# Shaping a minibinder against a DUF3793 protein

A methionine projects from a helix of the target, a DUF3793 family protein from Roseburia, and the second helix of an 85-residue minibinder lies across it. All structures and binding outcomes here are computed, not measured.

Target sequence: MSQEVYEMITRLDRERIETHLVVQCAPMISGMKVSNLLNVEKKLAPQMKQVLERSGISYYLLLESEDKATFLVYREDGLKAYLMQDRVCQSMKSFGYESLDLSDVLSRFQKRYADCMEQIAEFPHEMGLLLGYPVEDVEGFIENKGHNYLYAGYWKVYGHVEEKKALFNRYEEARKVLIQLLASGRSVSEMAACYA

Starting binder: MRRRRSWERIKFALRKLLDRLEEYEDNDPDYINFVAMKLEFIASLTDNEEVRFLLAEIIEKATNVEELKEGIRKALRLIEELEKE

Co-folded model of the target and the binder:
Amino acid sequence: MSQEVYEMITRLDRERIETHLVVQCAPMISGMKVSNLLNVEKKLAPQMKQVLERSGISYYLLLESEDKATFLVYREDGLKAYLMQDRVCQSMKSFGYESLDLSDVLSRFQKRYADCMEQIAEFPHEMGLLLGYPVEDVEGFIENKGHNYLYAGYWKVYGHVEEKKALFNRYEEARKVLIQLLASGRSVSEMAACYA
Amino acid sequence: MRRRRSWERIKFALRKLLDRLEEYEDNDPDYINFVAMKLEFIASLTDNEEVRFLLAEIIEKATNVEELKEGIRKALRLIEELEKE
């Protein structure tokens, strides 16, 4: 994250859920990713749900702590379509997912996520797929144990480097733009509709 | 004795997370959020206010893997000092 973007973030009102949405979920809001994780204070969860529902964005609770919660926030049709791709489907099955119905996938992932947080299980690498990472990079990471990557940006890249460098730049630009729009009075629901 | 067992559990969790961060470089906001939630869980393992405050500060301020690693190292040093009491 650049110094310029960091300074813009420090000026935003942290009591607004939309601040956290644009900071944490810009690639998904701008339509470039199917999903993002969102960490939010529990007191903001009702506001989060209201804003996301108005925006046509789905959410799924992964874990709660004492005063915070983690959600997967996602574009439902996009995530369903991604999971139906042959390579993605095969990769998900290798993680033990028998059903690729989205509710079944999310329920199983929730448990694996929580087990990892409680030190009971290993890292759930399928999280990369649910976050919309390319299969080649998720599988390349696993096969190489995180080594021999061609480039490291938002994730470790194992193929199509120039395309992914360009994508990472678009992610950063989208965050900057969405923060500016929020500061100028635009809502997340307006932003999400614009990038549909 | 109880305090000693609690510190060992927290130190183990922090060291394991630090090892992961040393091996896995990823400044993706989703990964940073994942690590932040893991630190929240580790903070819940103690009632000690100094440790909880330090971990909360790391969670709020860190924006990349290097800052997370430095904060975790600082937390481990604080816990080691508290064990001597």

Mutations always refer to the binder, and each round builds on the best design so far.

## Helix 2 and its approach

Round 1. How should Y24A+M37Y+F41N rank against the starting design?

Result: Below it in predicted binding, so the start is kept. Binder Y24 originally rests on target F141, while binder M37 and F41 both meet that methionine, target M117. The variant cannot be placed reliably. Lost hydrophobic packing is plausible, but no single mutation can be blamed.

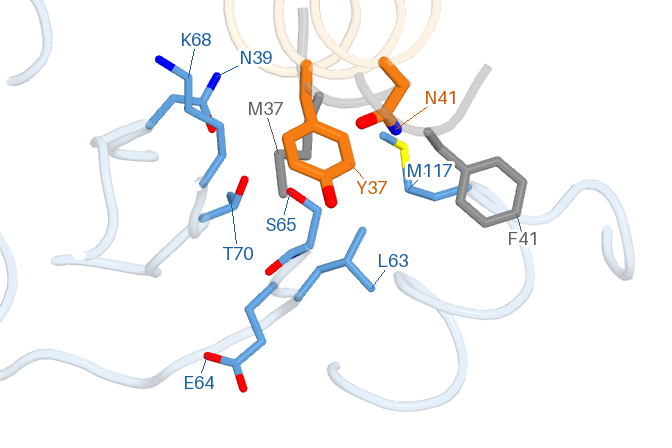
M37Y+F41N near target L63, S65 and M117, with old side chains gray, new ones orange and target residues blue. Here and below, any dashes link polar atoms that lie close in one sampled model; the discussion ignores those that don't recur across predictions.

Round 2. Is Y24V+N33H a tighter or a looser binder?

Result: Looser, by prediction, and it is dropped. Binder N33 hydrogen-bonds to target Q24 and the backbone of target L37. A histidine ring may fit those partners poorly, or valine may fall short of target F141, but there is no dependable model to check.

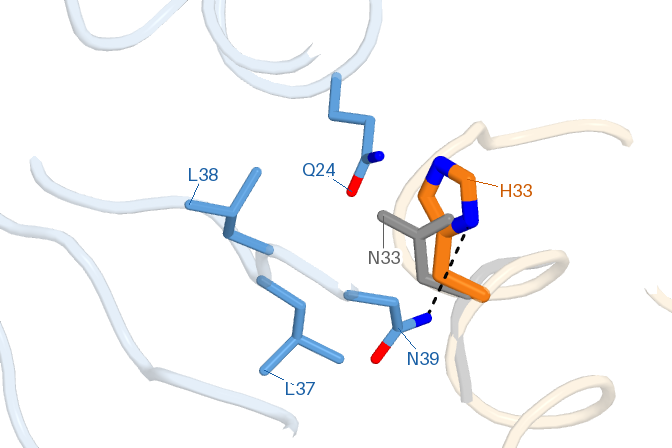
N33H beside target Q24, L37 and N39.

Round 3. Is F12D+E25A better, worse or a tie?

Result: Better in predicted binding, and both mutations carry forward. Binder F12 only grazes target Q119, and aspartate makes no lasting contact there. Binder position 25 brushes target K156 before and after. These contacts do not explain the gain.

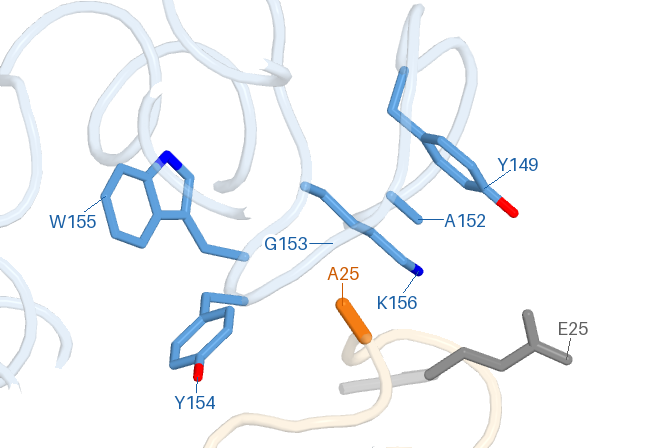
E25A near target Y149, A152 and K156.

Round 4. Is P29S+E60Q affinity-enhancing, affinity-reducing or neutral?

Result: About neutral, as modelled, and it is not adopted. Serine trades proline's packing on target Y154 for glancing contacts with target Q24, N36 and R175. E60Q removes a by now faint contact with target R14. Neither original side chain seems essential.

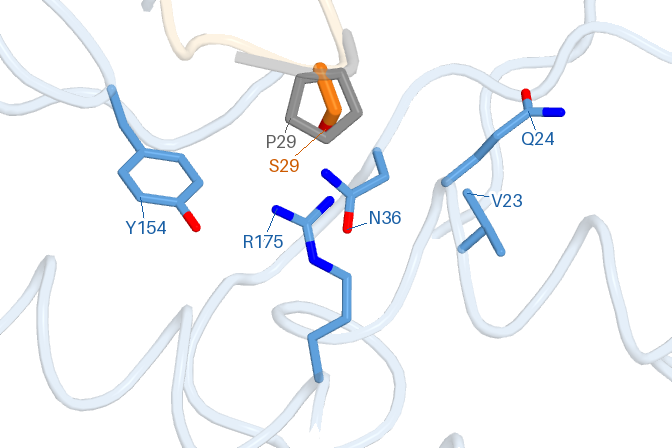
P29S among target Q24, N36, Y154 and R175.

Round 5. Does binding get worse or better with D30V+I42E?

Result: Far worse, the prediction says, and both are discarded. Binder D30 forms a salt bridge with target K33 and hydrogen-bonds to target N36 and the L37 backbone. Valine's side chain can do neither, and the variant finds no convincing placement. Binder I42 merely skims target Q119, making D30V the likelier cause.

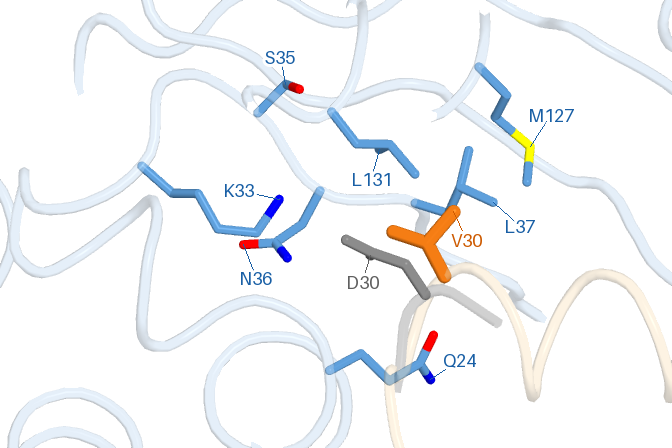
D30V, laid onto the earlier design's pose, near target K33, N36 and L37.

## The middle of helix 2

Round 6. Where does R20S+M37F+L45K rank against the best design so far?

Result: Above it in computed binding, and all three are kept. Binder M37 lies against target L63 and M117. Phenylalanine retains these and extends to target N39, E64, S65, K68, A69, T70 and Y113, apparently filling a hollow. L45K adds a salt bridge to target E118, while R20S gives up packing on target F123. Ring and charge may both contribute.

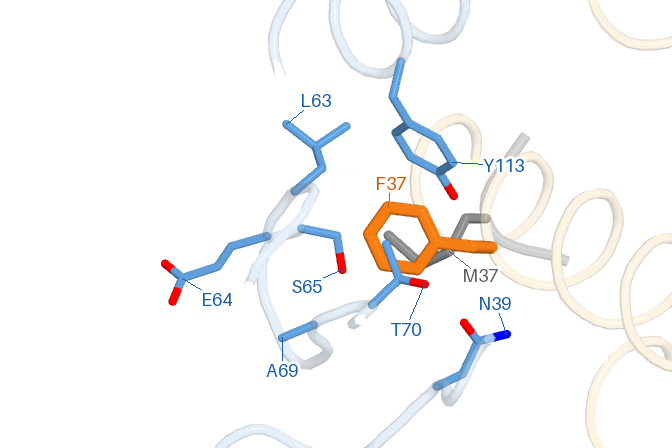
M37F among target N39, L63, T70 and Y113.

Round 7. Does Y24M+N27D+N33K bind more tightly or more loosely?

Result: Neither; predicted affinity is about level, so nothing is adopted. Methionine still covers target F141, and binder position 27 remains peripheral. The new lysine hydrogen-bonds to the backbone of target Q24 and L37, suggesting that a longer donor can stand in for asparagine.

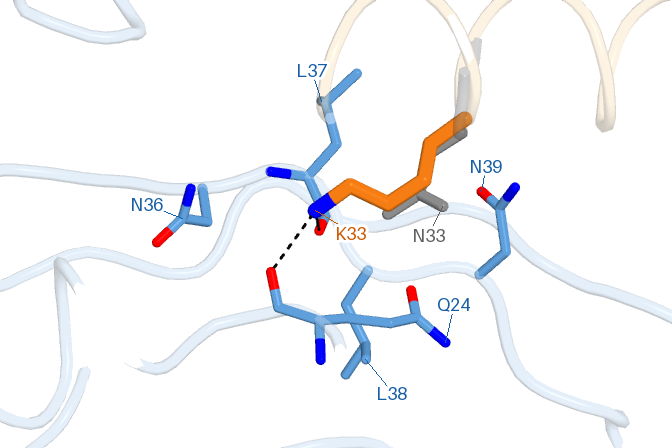
N33K beside target Q24, L37 and N39.

Round 8. Which tag fits N33R+F37M+K61N: better, worse or tie?

Result: Worse, by a large predicted margin, and it is set aside. Arginine maintains hydrogen bonding to target Q24, and binder position 61 stays off the interface. Methionine loses the ring's contacts with target N39, T70, Y113 and M117, which points to F37M as the probable cost.

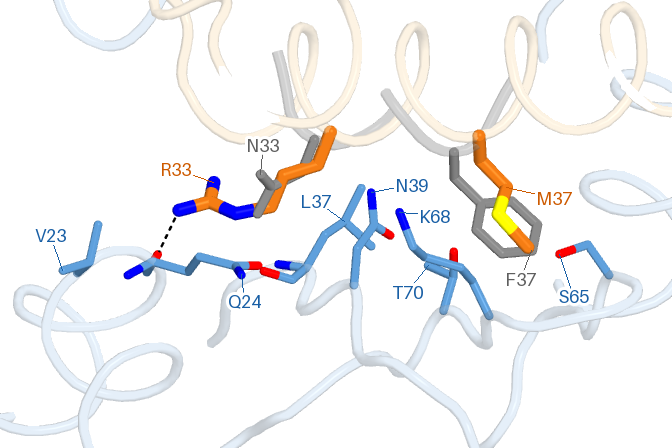
N33R+F37M near target Q24, N39, K68 and T70.

## The loop anchor and the hydrophobic face

Round 9. Does R9N+D28Q+D30V enhance affinity, reduce it or leave it unchanged?

Result: It sharply reduces predicted affinity and is dropped. Binder D28 hydrogen-bonds to target Y133 and leans on target Y154, close to the polar network of binder D30. With both aspartates replaced, no trustworthy complex emerges. Binder R9, which hardly reaches target Q119, probably matters less.

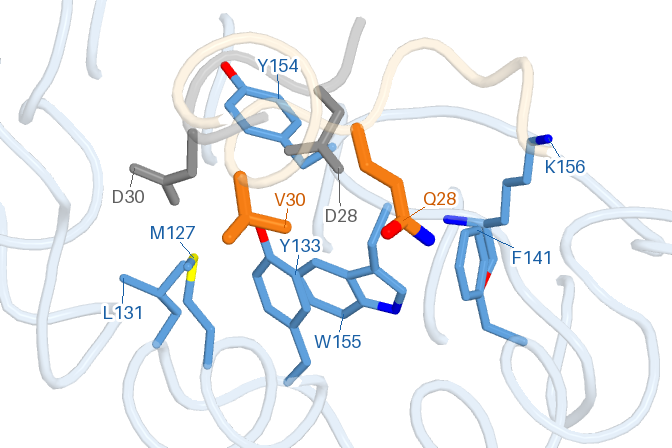
D28Q+D30V near target L131, Y133 and Y154.

Round 10. Would A13G+F41V make binding worse or better?

Result: Better, most likely, according to the prediction, and both carry forward. Valine keeps the packing on target M117 but sheds phenylalanine's contacts with target L63 and E118. Binder position 13 grazes target Q119 either way. A smaller neighbour might suit binder F37, though the contacts offer no clear explanation.

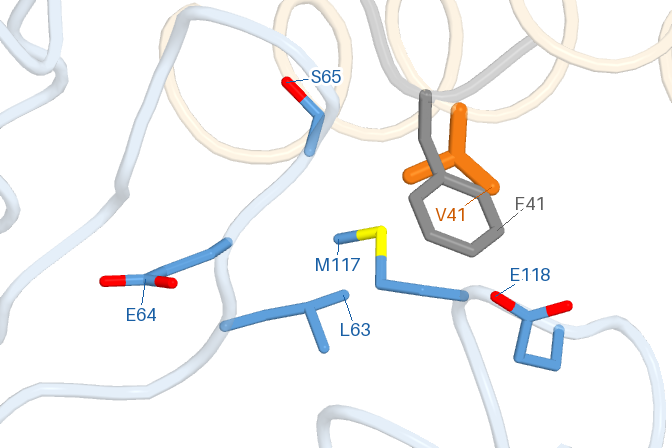
F41V beside target L63, M117 and E118.

Round 11. How does D28N+F37E rank against the best design so far?

Result: Far below it in modelled binding, so neither is kept. Asparagine preserves the contacts with target Y133 and Y154. Glutamate hydrogen-bonds to target N39 and T70 but covers less surface and puts a charge against target L63 and M117. Burying that charge probably costs more than the bonds repay.

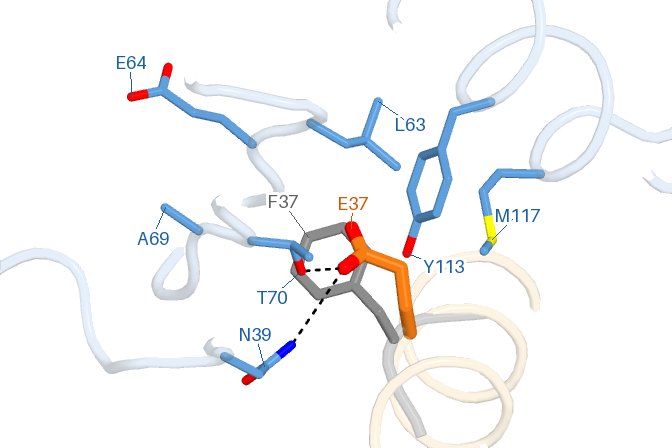
F37E among target N39, L63, T70 and M117.

Round 12. Is D30A+R52K tighter or looser on the target?

Result: Much looser, as computed, and it is discarded. Alanine removes the carboxylate that engages target K33, N36 and L37, and the binder's placement becomes uncertain. Binder R52 pairs with target E66, and since lysine conserves its charge, suspicion again falls on losing binder D30.

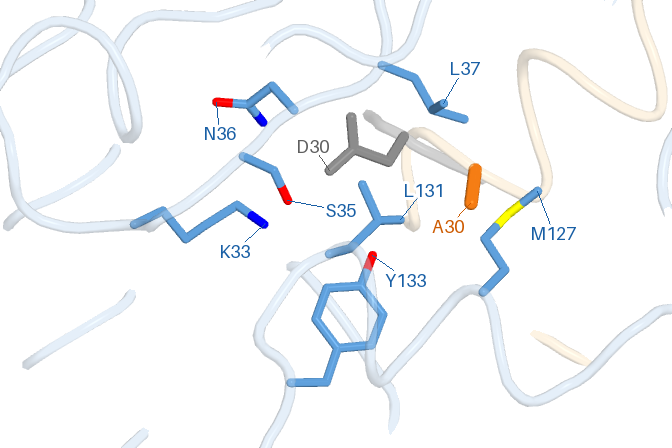
D30A near target K33, N36 and L37.

Round 13. Does D28Q+E40K come out better, worse or tied?

Result: Far worse in predicted binding, and it is dropped. Binder E40 sits near target D67 but forms a salt bridge with target K68, which lysine could repel. Glutamine may also be too long to preserve the bond to target Y133. Without a reliable structure, either remains possible.

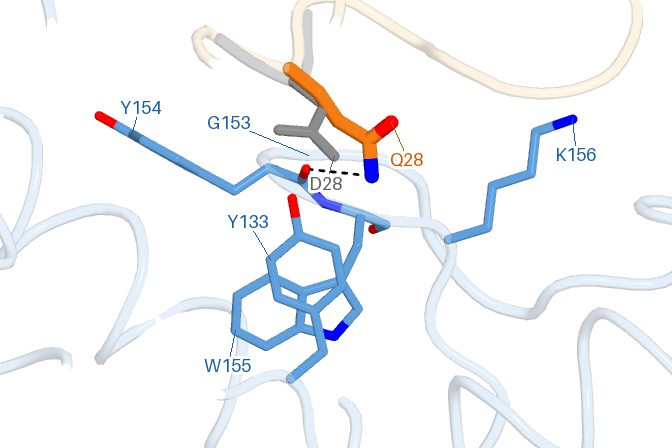
D28Q near target Y133, Y154 and W155.

## Along helix 2 and its polar edges

Round 14. Is P29E+N33R+E49P enhancing, reducing or neutral for affinity?

Result: Affinity-enhancing, by prediction, and all three carry forward. The new glutamate keeps the packing on target Y154 and adds a salt bridge to target R175. Arginine lies along target Q24, L37 and N39, adding a hydrogen bond to the Q24 backbone. Binder position 49 has no steady target partner, so the other two mutations are likelier contributors, though neither is isolated.

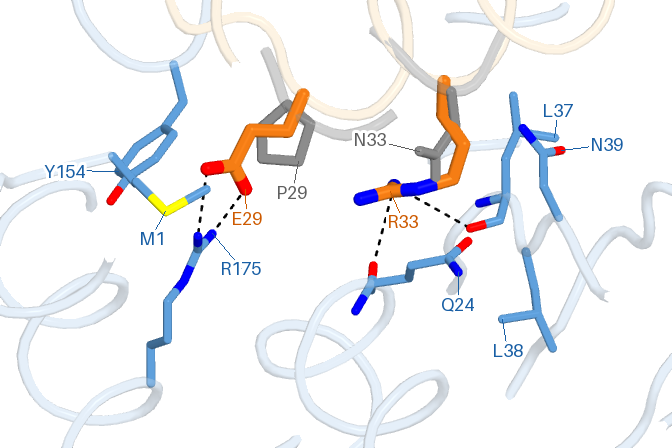
P29E+N33R with target Q24, L37, Y154 and R175.

Round 15. Does binding worsen or improve with R9T+F37H+K45N?

Result: It is expected to worsen, so none is kept. Histidine hydrogen-bonds to target S65, T70 and Y113 but packs less widely than phenylalanine. K45N removes the salt bridge to target E118, and R9T loses a backbone hydrogen bond to target Q119. Any of these losses could matter.

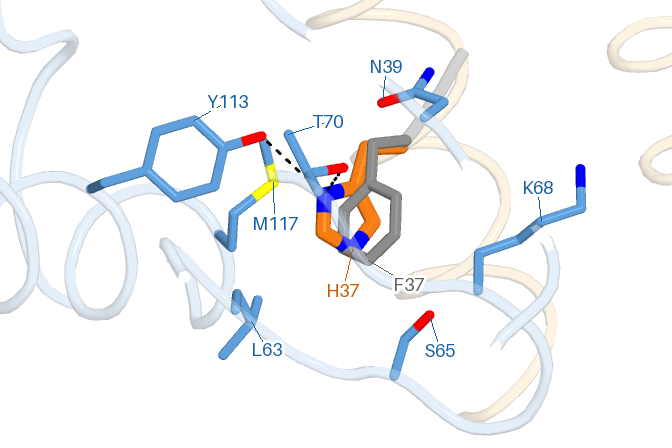
F37H among target S65, T70, Y113 and M117.

Round 16. Where should Y24M+N27D+A36K stand against the best design so far?

Result: Below it in predicted binding, and it is not adopted. Methionine still meets target F141, and binder position 36 still only skims target N39. N27D loses a hydrogen bond to the target M1 backbone, while binder E29 slips off target Y154 and nears the like charge of target E172. A disturbed loop may be responsible.

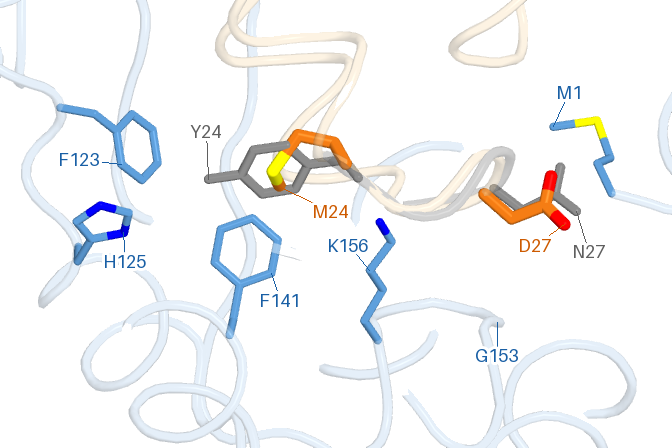
Y24M+N27D near target M1, F141 and G153.

## The whole interface

The best design comes from round 14 and carries F12D+A13G+R20S+E25A+P29E+N33R+M37F+F41V+L45K+E49P. It is predicted to bind far better than the start, with a confidently modelled interface.

Final binder: MRRRRSWERIKDGLRKLLDSLEEYADNDEDYIRFVAFKLEVIASKTDNPEVRFLLAEIIEKATNVEELKEGIRKALRLIEELEKE

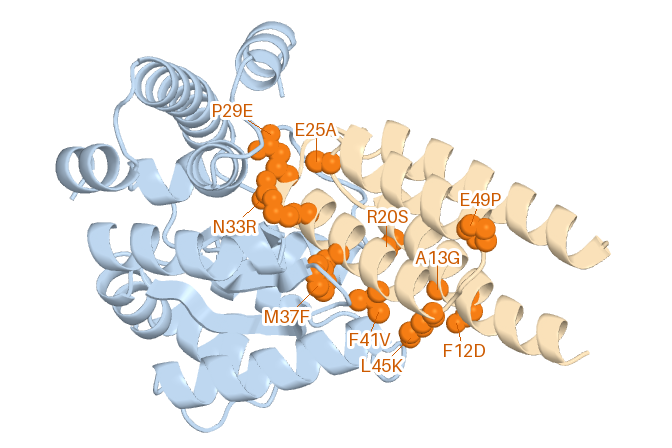
The final complex, with the target pale blue, the binder pale orange and side chains that differ from the start as orange spheres.

The predictions favor a binder that engages through helix 2 and the preceding loop. Its polar anchor is an aspartate at position 30, facing target K33, N36 and L37, supported by binder D28 against target Y133. Its hydrophobic centre is phenylalanine at 37, with binder F34 and a compact V41 also gathered around target M117.

Around that core, the favored design has glutamate at 29 for target R175, arginine at 33 for the target backbone, glutamate at 40 for target K68 and lysine at 45 for target E118. A large side chain at binder position 24 covers target F141.

The predictions argue against nonpolar residues at binder position 30, against glutamate, histidine or methionine in place of F37 and, less clearly, against D28Q, E40K and small residues at 24. Because mutations always come in groups here, each preference remains an inference.